Engineer: The surface this nanobody covers is mostly helix, with some adjoining strand, on a RelE/ParE family toxin from a Pseudomonadota type II toxin-antitoxin system.

The target is: MRIERHPLVRRDLRELARHVAEVSGDLRAAERRLDQVDTLLADILSNPSSGTILGAALPGWRVRHGGAGQKITIVFRFTGTGYRLQIALVAFGGQNWLDATAGRSEAFVQG

The starting binder is: EVQLLESGGGEVQPGGSLRLSCAASGFFISTAAMSWYRQAPGKQREWVSVIFPSGNTRYAESVKGRFTISRDNAKNTLYLQMSSLRAEDTAVYYCAKVSILSDNGAYYWGQGTLVTVKP

The two are predicted to dock like this:
Amino acid sequence: MRIERHPLVRRDLRELARHVAEVSGDLRAAERRLDQVDTLLADILSNPSSGTILGAALPGWRVRHGGAGQKITIVFRFTGTGYRLQIALVAFGGQNWLDATAGRSEAFVQG
Amino acid sequence: EVQLLESGGGEVQPGGSLRLSCAASGFFISTAAMSWYRQAPGKQREWVSVIFPSGNTRYAESVKGRFTISRDNAKNTLYLQMSSLRAEDTAVYYCAKVSILSDNGAYYWGQGTLVTVKP
């Protein structure tokens, strides 16, 4: 099982944590939200056929929502007969993740 | 801070058994996808088994029926029960936590424990 993240996913996670801490005034709330991202990732791994297919907008890619209030979004796909998970983006709240994902999918075209 | 500490490795005869342990700290293993990997000399690290938060498990074909992954949530400890050991099972065995937060390919890794199956 191989997990690959677009390089900008680290920035996505930092922005999620910063936003949650700013809105709540609580660094522990940001930590809990980051833990919820990992929980959603674990559920994606256990259910490889889950998520909404993005179709022509992002061929081969799927999206899952999770965490409290369904505010966490992960855009992902499985390749290599299901042994490789690629993560294009992590978004929070009402972020426009579809436009943000479009350029990132190119990083995985040959992978 | 996520820390993983493997133990229980050693030398064993073919057909023998060993139980590996991985003590976890900095998170609750009940909430994470926890895996065992192994790396034989001169080979790439390969996946062995995973246990998901639900308790569901999966195994590499090469170990299915011989190895059992489990956990004790109260002790925050992951286990790998190995039986019917073969020479090709000789490797350093690693405990791993799946985390999108890690800089090491979406995993936090332990230091490994060596398992040697004597010829």

Analyst: All structures and binding outcomes here are computed, and none is measured. Residues are numbered sequentially along each chain. Each mutant is compared with the parent, the best design so far, and its changes carry forward only if it does better.

Engineer: In the binder's CDR3 loop, Ser99 hydrogen-bonds to target Asp38. How would tyrosine in place of Ser99 affect the interaction?

Analyst: It is predicted to weaken it greatly. No reliable bound arrangement emerges, perhaps because so large a side chain cannot fit beside Asp38.

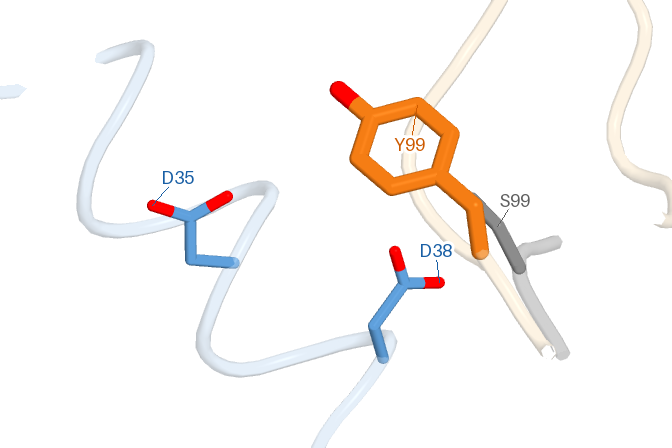
Tyrosine (orange) in place of Ser99 (gray), laid onto the parent's pose, with target Asp35 and Asp38 in blue. Dashes in these pictures mark polar contacts in a single prediction; the discussion ignores those that don't recur across predictions.

Engineer: Its neighbor Val98 rests against target Leu41 and Leu45. With tryptophan in place of Val98, would the binder hold more firmly?

Analyst: No, far less firmly in the prediction, with no convincing placement. Those leucines probably leave room for only a compact side chain.

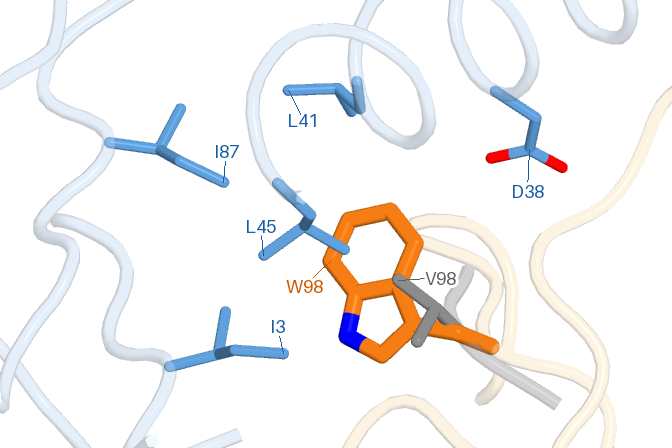
Tryptophan in place of Val98, with target Ile3, Leu41 and Leu45.

Engineer: Ile100 in CDR3 touches target Arg5, Val9, Leu13, Val37 and Ile87, and its backbone hydrogen-bonds to Arg5 and Asp38. Say we put methionine in place of Ile100. Gain, loss or no real change?

Analyst: A predicted gain, and this becomes the parent. Methionine keeps those contacts and also reaches target Leu41 and Ile74. Its longer, flexible chain may fit the hydrophobic pocket better in this setting.

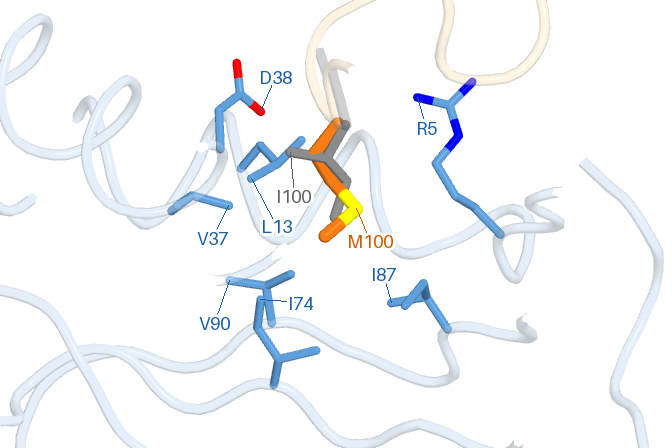
Methionine in place of Ile100, with target Leu13, Val37, Ile74 and Ile87.

Engineer: Phe52 in CDR2 lies against target Leu45 and Ser46. What would serine in place of Phe52 do?

Analyst: It would sharply weaken predicted binding. Serine touches only Ser46, and binder Arg58 loses its hydrogen bond to that residue's backbone. The ring likely supplies nonpolar coverage that serine cannot.

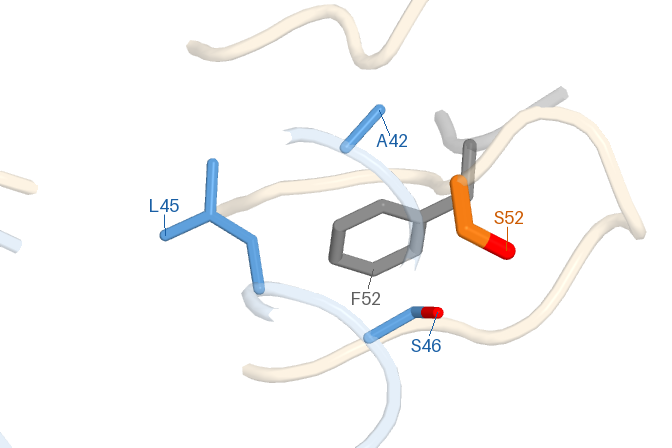
Serine in place of Phe52, with target Ala42, Leu45 and Ser46.

Engineer: Gly105 in CDR3 just grazes target Ile3 and Arg5. Would tyrosine in place of Gly105 give a firmer hold?

Analyst: No, a much looser one is expected, and the binder finds no dependable position. The loop may need glycine's small size or backbone freedom.

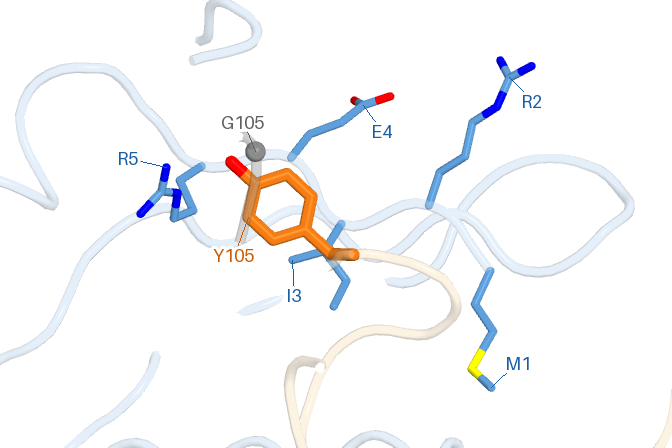
Tyrosine in place of Gly105, laid onto the parent's pose, with target Met1 through Arg5.

Engineer: Binder Met100 sits in the target pocket lined by Val9, Leu13, Val37, Leu41, Ile74 and Ile87. Say we put tryptophan in place of Met100. Gain, loss or no real change?

Analyst: A large predicted loss, with no trustworthy complex. A pocket that accepts isoleucine and methionine is probably too narrow for a rigid double ring.

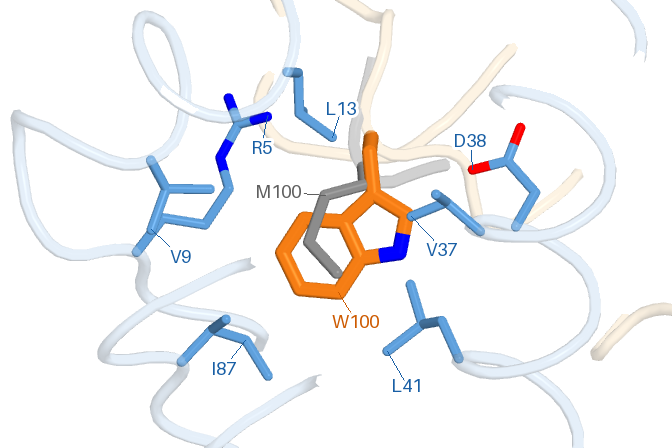
Tryptophan in place of Met100, with target Val9, Leu13, Val37, Leu41 and Ile87.

Engineer: In CDR3, Asn104 has no lasting target contact, while Ala106 leans on target Ile3 and Arg5. How would aspartate in place of Asn104 and glycine in place of Ala106 alter the interaction?

Analyst: They are computed to strengthen it, so both join Met100 in the parent. Asp104 still has no steady partner, and Gly106 only brushes Ile3 and Arg5. Elsewhere, binder Gln44, Trp47 and Phe52 pick up target Tyr83, Ser46 and Ala42, respectively, while binder Ala33, Tyr37 and Phe52 lose contacts with target Ala42, Met1 and Leu45. The binder seems to resettle, but neither change can be credited alone.

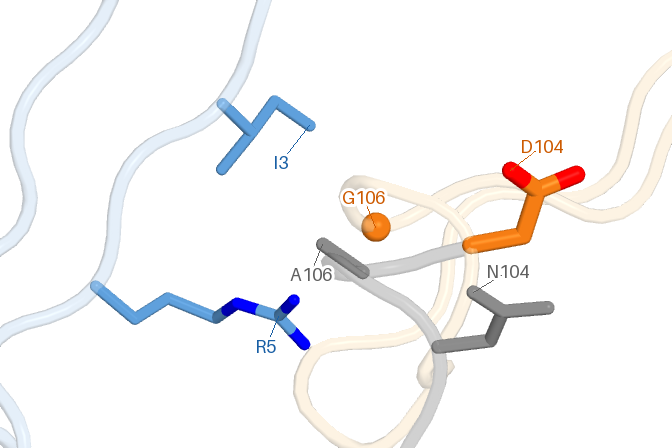
Aspartate in place of Asn104 and glycine in place of Ala106, with target Ile3 and Arg5.

Engineer: Asp103 in CDR3 forms a salt bridge with target Arg10, and Gly106 skims target Ile3 and Arg5. With glutamine in place of both Asp103 and Gly106, would the binder hold more firmly?

Analyst: No, about as firmly in the prediction, so the parent stays. Gln103 only grazes Arg10, Gln106 only grazes Ile3, and binder Tyr107 gains target Leu45. The salt bridge may matter little, or the new contact may offset its loss.

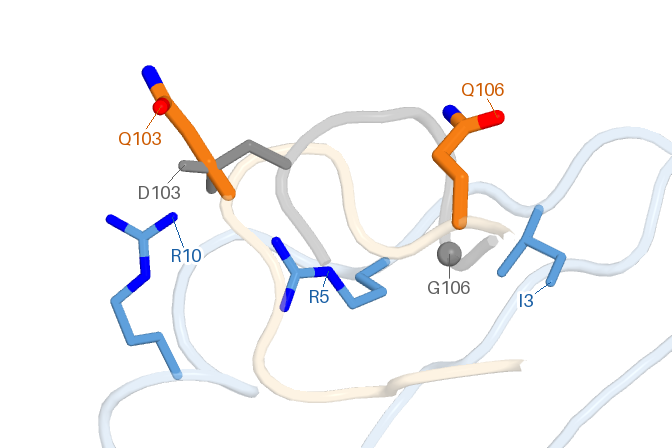
Glutamine in place of Asp103 and Gly106, with target Ile3, Arg5 and Arg10.

Engineer: Binder Met100 still fills its pocket, reaching target Ile74 and Ile87. Say we return to isoleucine in place of Met100. Gain, loss or neither?

Analyst: No real change is predicted, and methionine stays. Isoleucine misses Ile74 and Ile87, and binder Ser102 loses its backbone hydrogen bond to target Arg5. But Arg5 gains a hydrogen bond with the backbone of binder Leu101 and a salt bridge with binder Asp103, while binder Gly105 pairs its backbone with that of target Ile3. Those bonds may compensate, suggesting that methionine's advantage depends on the surrounding loop.

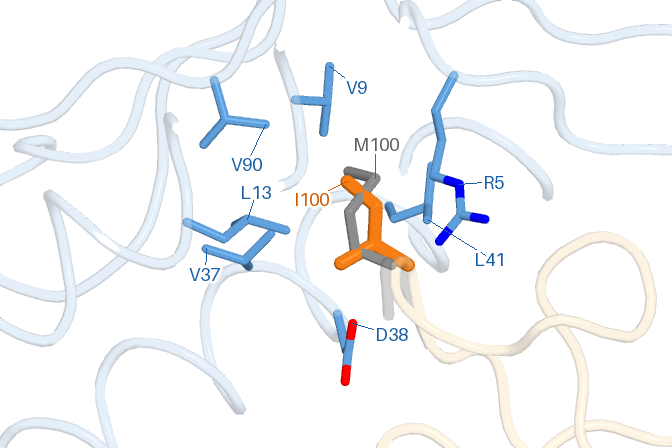
Isoleucine in place of Met100, with target Arg5, Val9, Leu13, Val37 and Leu41.

Engineer: Arg58 in CDR2 makes a salt bridge with target Asp43 and hydrogen-bonds to its backbone and to target Ser46. How would serine in place of Arg58 affect binding?

Analyst: It is expected to weaken it. Ser58 keeps no lasting contact, probably because it is too short to reach and lacks the charge that complements Asp43.

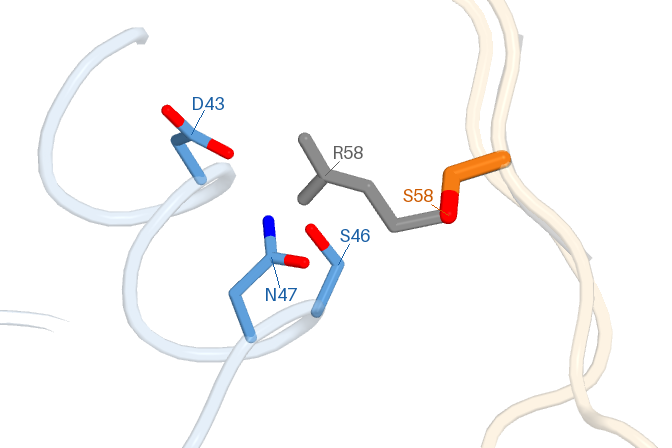
Serine in place of Arg58, with target Asp43, Ser46 and Asn47.

Engineer: Binder Phe52 now lies on target Ala42 and Asp43, and binder Val98 on target Leu41 and Leu45. Would arginine in place of Phe52 and phenylalanine in place of Val98 tighten the hold?

Analyst: No, the modelled hold is far weaker, and no credible arrangement appears. Losing the ring at 52 or crowding the leucines at 98 could each be responsible, and this mutant cannot separate them.

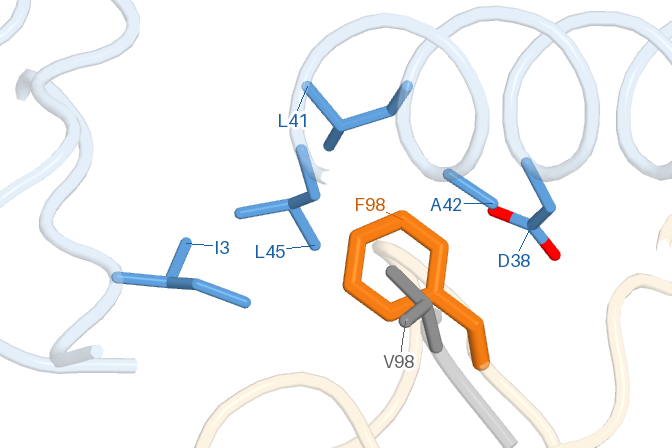
Phenylalanine in place of Val98, with target Leu41, Ala42 and Leu45.

Engineer: In this parent's CDR3, Ser99 only brushes target Arg5, Asp38 and Leu41. Leu101 rests on target Arg10 and Leu13, with a backbone hydrogen bond to Arg10. Take histidine in place of Ser99 and glutamine in place of Leu101. Gain, loss or no real change?

Analyst: No real change in computed binding. His99 hydrogen-bonds to Asp38, Gln101 keeps Leu13 but loses Arg10, and binder Tyr107 gains target Leu45. These may balance out. Position 99 apparently has room here for a ring smaller than tyrosine's.

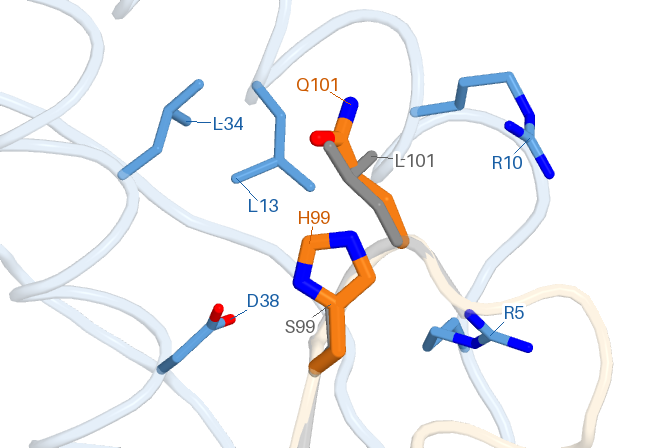
Histidine in place of Ser99 and glutamine in place of Leu101, with target Arg10, Leu13 and Asp38.

Engineer: Binder Val98 meets target Leu41 and Leu45, and binder Met100 occupies the adjoining pocket. What would phenylalanine in place of Val98 and valine in place of Met100 do to the interaction?

Analyst: They are predicted to weaken it severely, leaving the binder without a reliable placement. Every mutant with an aromatic residue at 98 fares this way, which suggests crowding, though valine may also underfill the pocket.

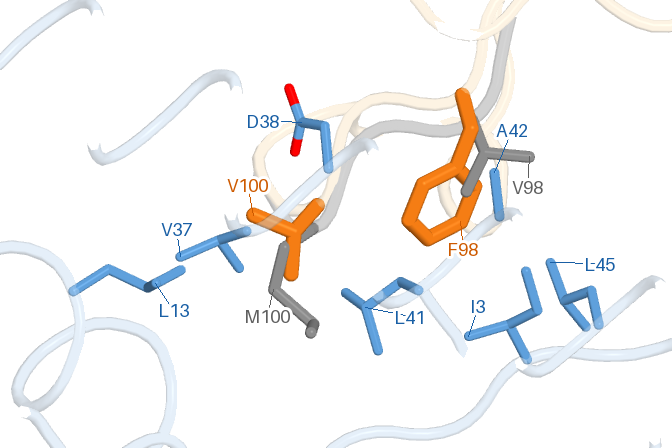
Phenylalanine in place of Val98 and valine in place of Met100, with target Leu13, Val37, Leu41 and Leu45.

Engineer: Tyr107 in CDR3 hydrogen-bonds to the backbone of target Met1 and leans on target Ile3. With glutamate in place of Tyr107, would the binder hold more firmly?

Analyst: No, less firmly in the prediction. Glutamate still touches Ile3 but loses the hydrogen bond. Binder Met100 gains target Val90, while binder Pro53 loses target Thr39. Tyrosine likely suits this spot because it both reaches Met1 and offers Ile3 a nonpolar face.

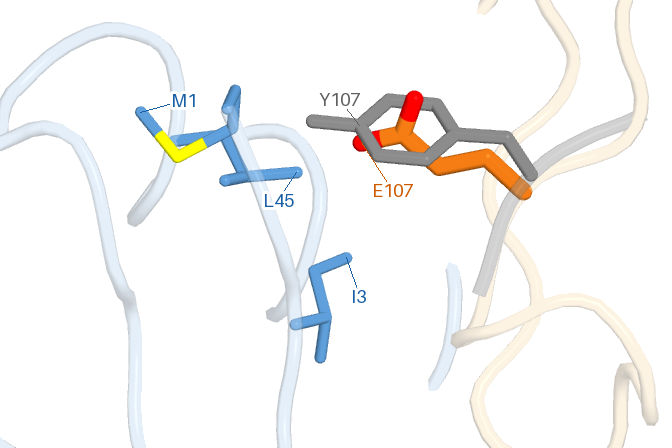
Glutamate in place of Tyr107, with target Met1, Ile3 and Leu45.

Engineer: With binder Phe52 resting on target Ala42 and Asp43 in this parent, say we again put serine in place of Phe52. Gain, loss or neither?

Analyst: A predicted loss. Ser52 has no consistent partner, and binder Arg58 gives up its hydrogen bond to the Asp43 backbone while gaining target Asn47. Arg58 loses a bond in both parents, so the ring may help position it as well as cover the helix.

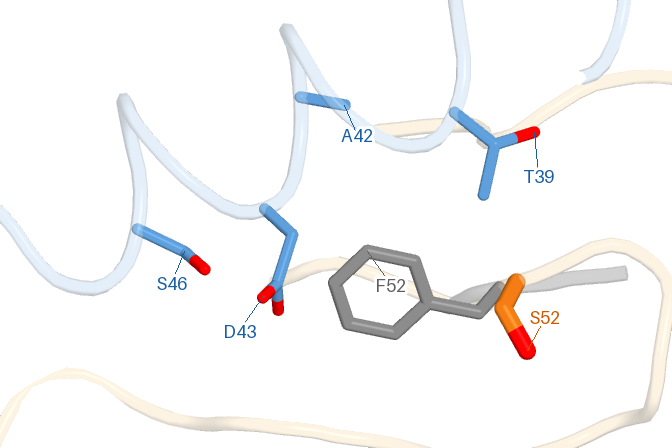
Serine in place of Phe52, with target Thr39, Ala42, Asp43 and Ser46.

Engineer: Binder Ser99 makes only light contact with target Arg5, Asp38 and Leu41. How would asparagine in place of Ser99 alter the interaction?

Analyst: By the prediction, it likely wouldn't. Asparagine lies against Asp38 and hydrogen-bonds to it, and binder Tyr107 gains target Leu45. The new bond may only repay the cost of displacing water.

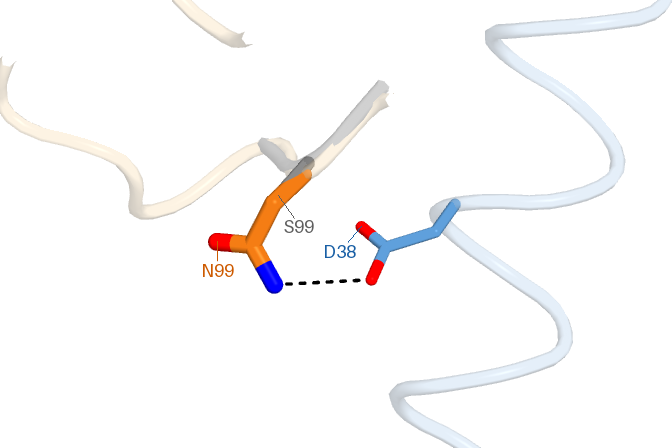
Asparagine in place of Ser99, with target Asp38.

Engineer: Thr31 in CDR1 skims target Asp35 and Thr39. Would histidine in place of Thr31 give a firmer hold?

Analyst: No, about the same hold is expected. Histidine touches those residues just as lightly, so this position probably contributes little.

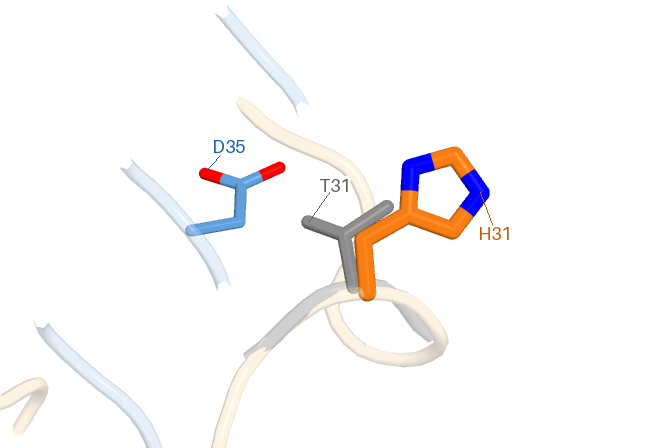
Histidine in place of Thr31, with target Asp35.

Engineer: Binder Arg58 bonds to target Asp43 and Ser46 and also rests against Ser46. Say we put leucine in place of Arg58. Gain, loss or no real change?

Analyst: A computed loss. Leucine makes no lasting contact, and the interface shifts. Binder Thr31, Ala33 and Phe52 gain target Thr39, Ala42 and Leu45, respectively, while binder Gln44, Trp47 and Phe52 lose target Tyr83, Ser46 and Ala42. As with serine, the likely cause is losing arginine's reach and charge.

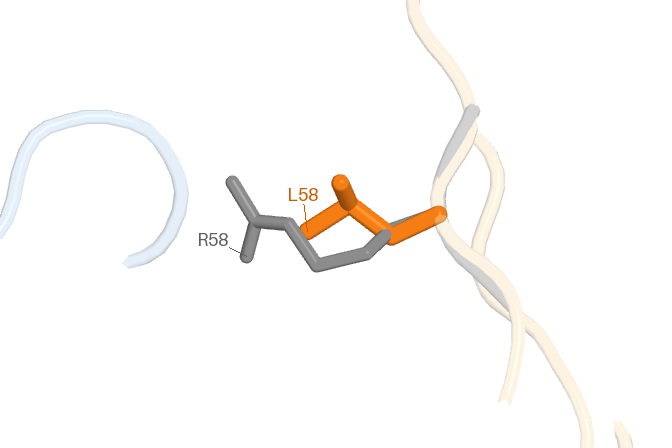
Leucine in place of Arg58, with the parent laid onto the mutant's pose.

Engineer: Which design comes out best overall?

Analyst: The one with methionine in place of Ile100, aspartate in place of Asn104 and glycine in place of Ala106. Its predicted binding is far better than the starting binder's, and its interface is modelled with confidence.

Its sequence is: EVQLLESGGGEVQPGGSLRLSCAASGFFISTAAMSWYRQAPGKQREWVSVIFPSGNTRYAESVKGRFTISRDNAKNTLYLQMSSLRAEDTAVYYCAKVSMLSDDGGYYWGQGTLVTVKP

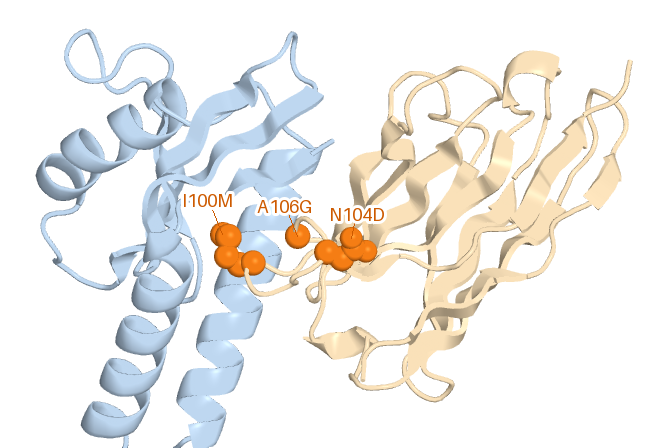
The whole final complex, with the target pale blue, the binder pale orange and the side chains that differ from the start as orange spheres.

Engineer: So what does this target want from a binder?

Analyst: The predictions favor a closely fitted hydrophobic center in CDR3: a compact valine at 98 against target Leu41 and Leu45, and methionine at 100 in the neighboring pocket, with isoleucine about as good in the final loop. They also favor keeping Gly105 and having Asp104 and Gly106 together.

Around that center, they favor binder Phe52 over the target helix, binder Arg58 reaching target Asp43 and Ser46, and binder Tyr107 against target Met1 and Ile3. Binder Lys97 pairs with target Asp38, though no mutant tests it. Binder positions 31, 99, 101, 103 and 106 tolerate some polar replacements without benefit. The predictions argue against bulky aromatics at 98 and 100, tyrosine at 99 or 105, and giving up the rings at 52 and 107 or the long, positive side chain at 58.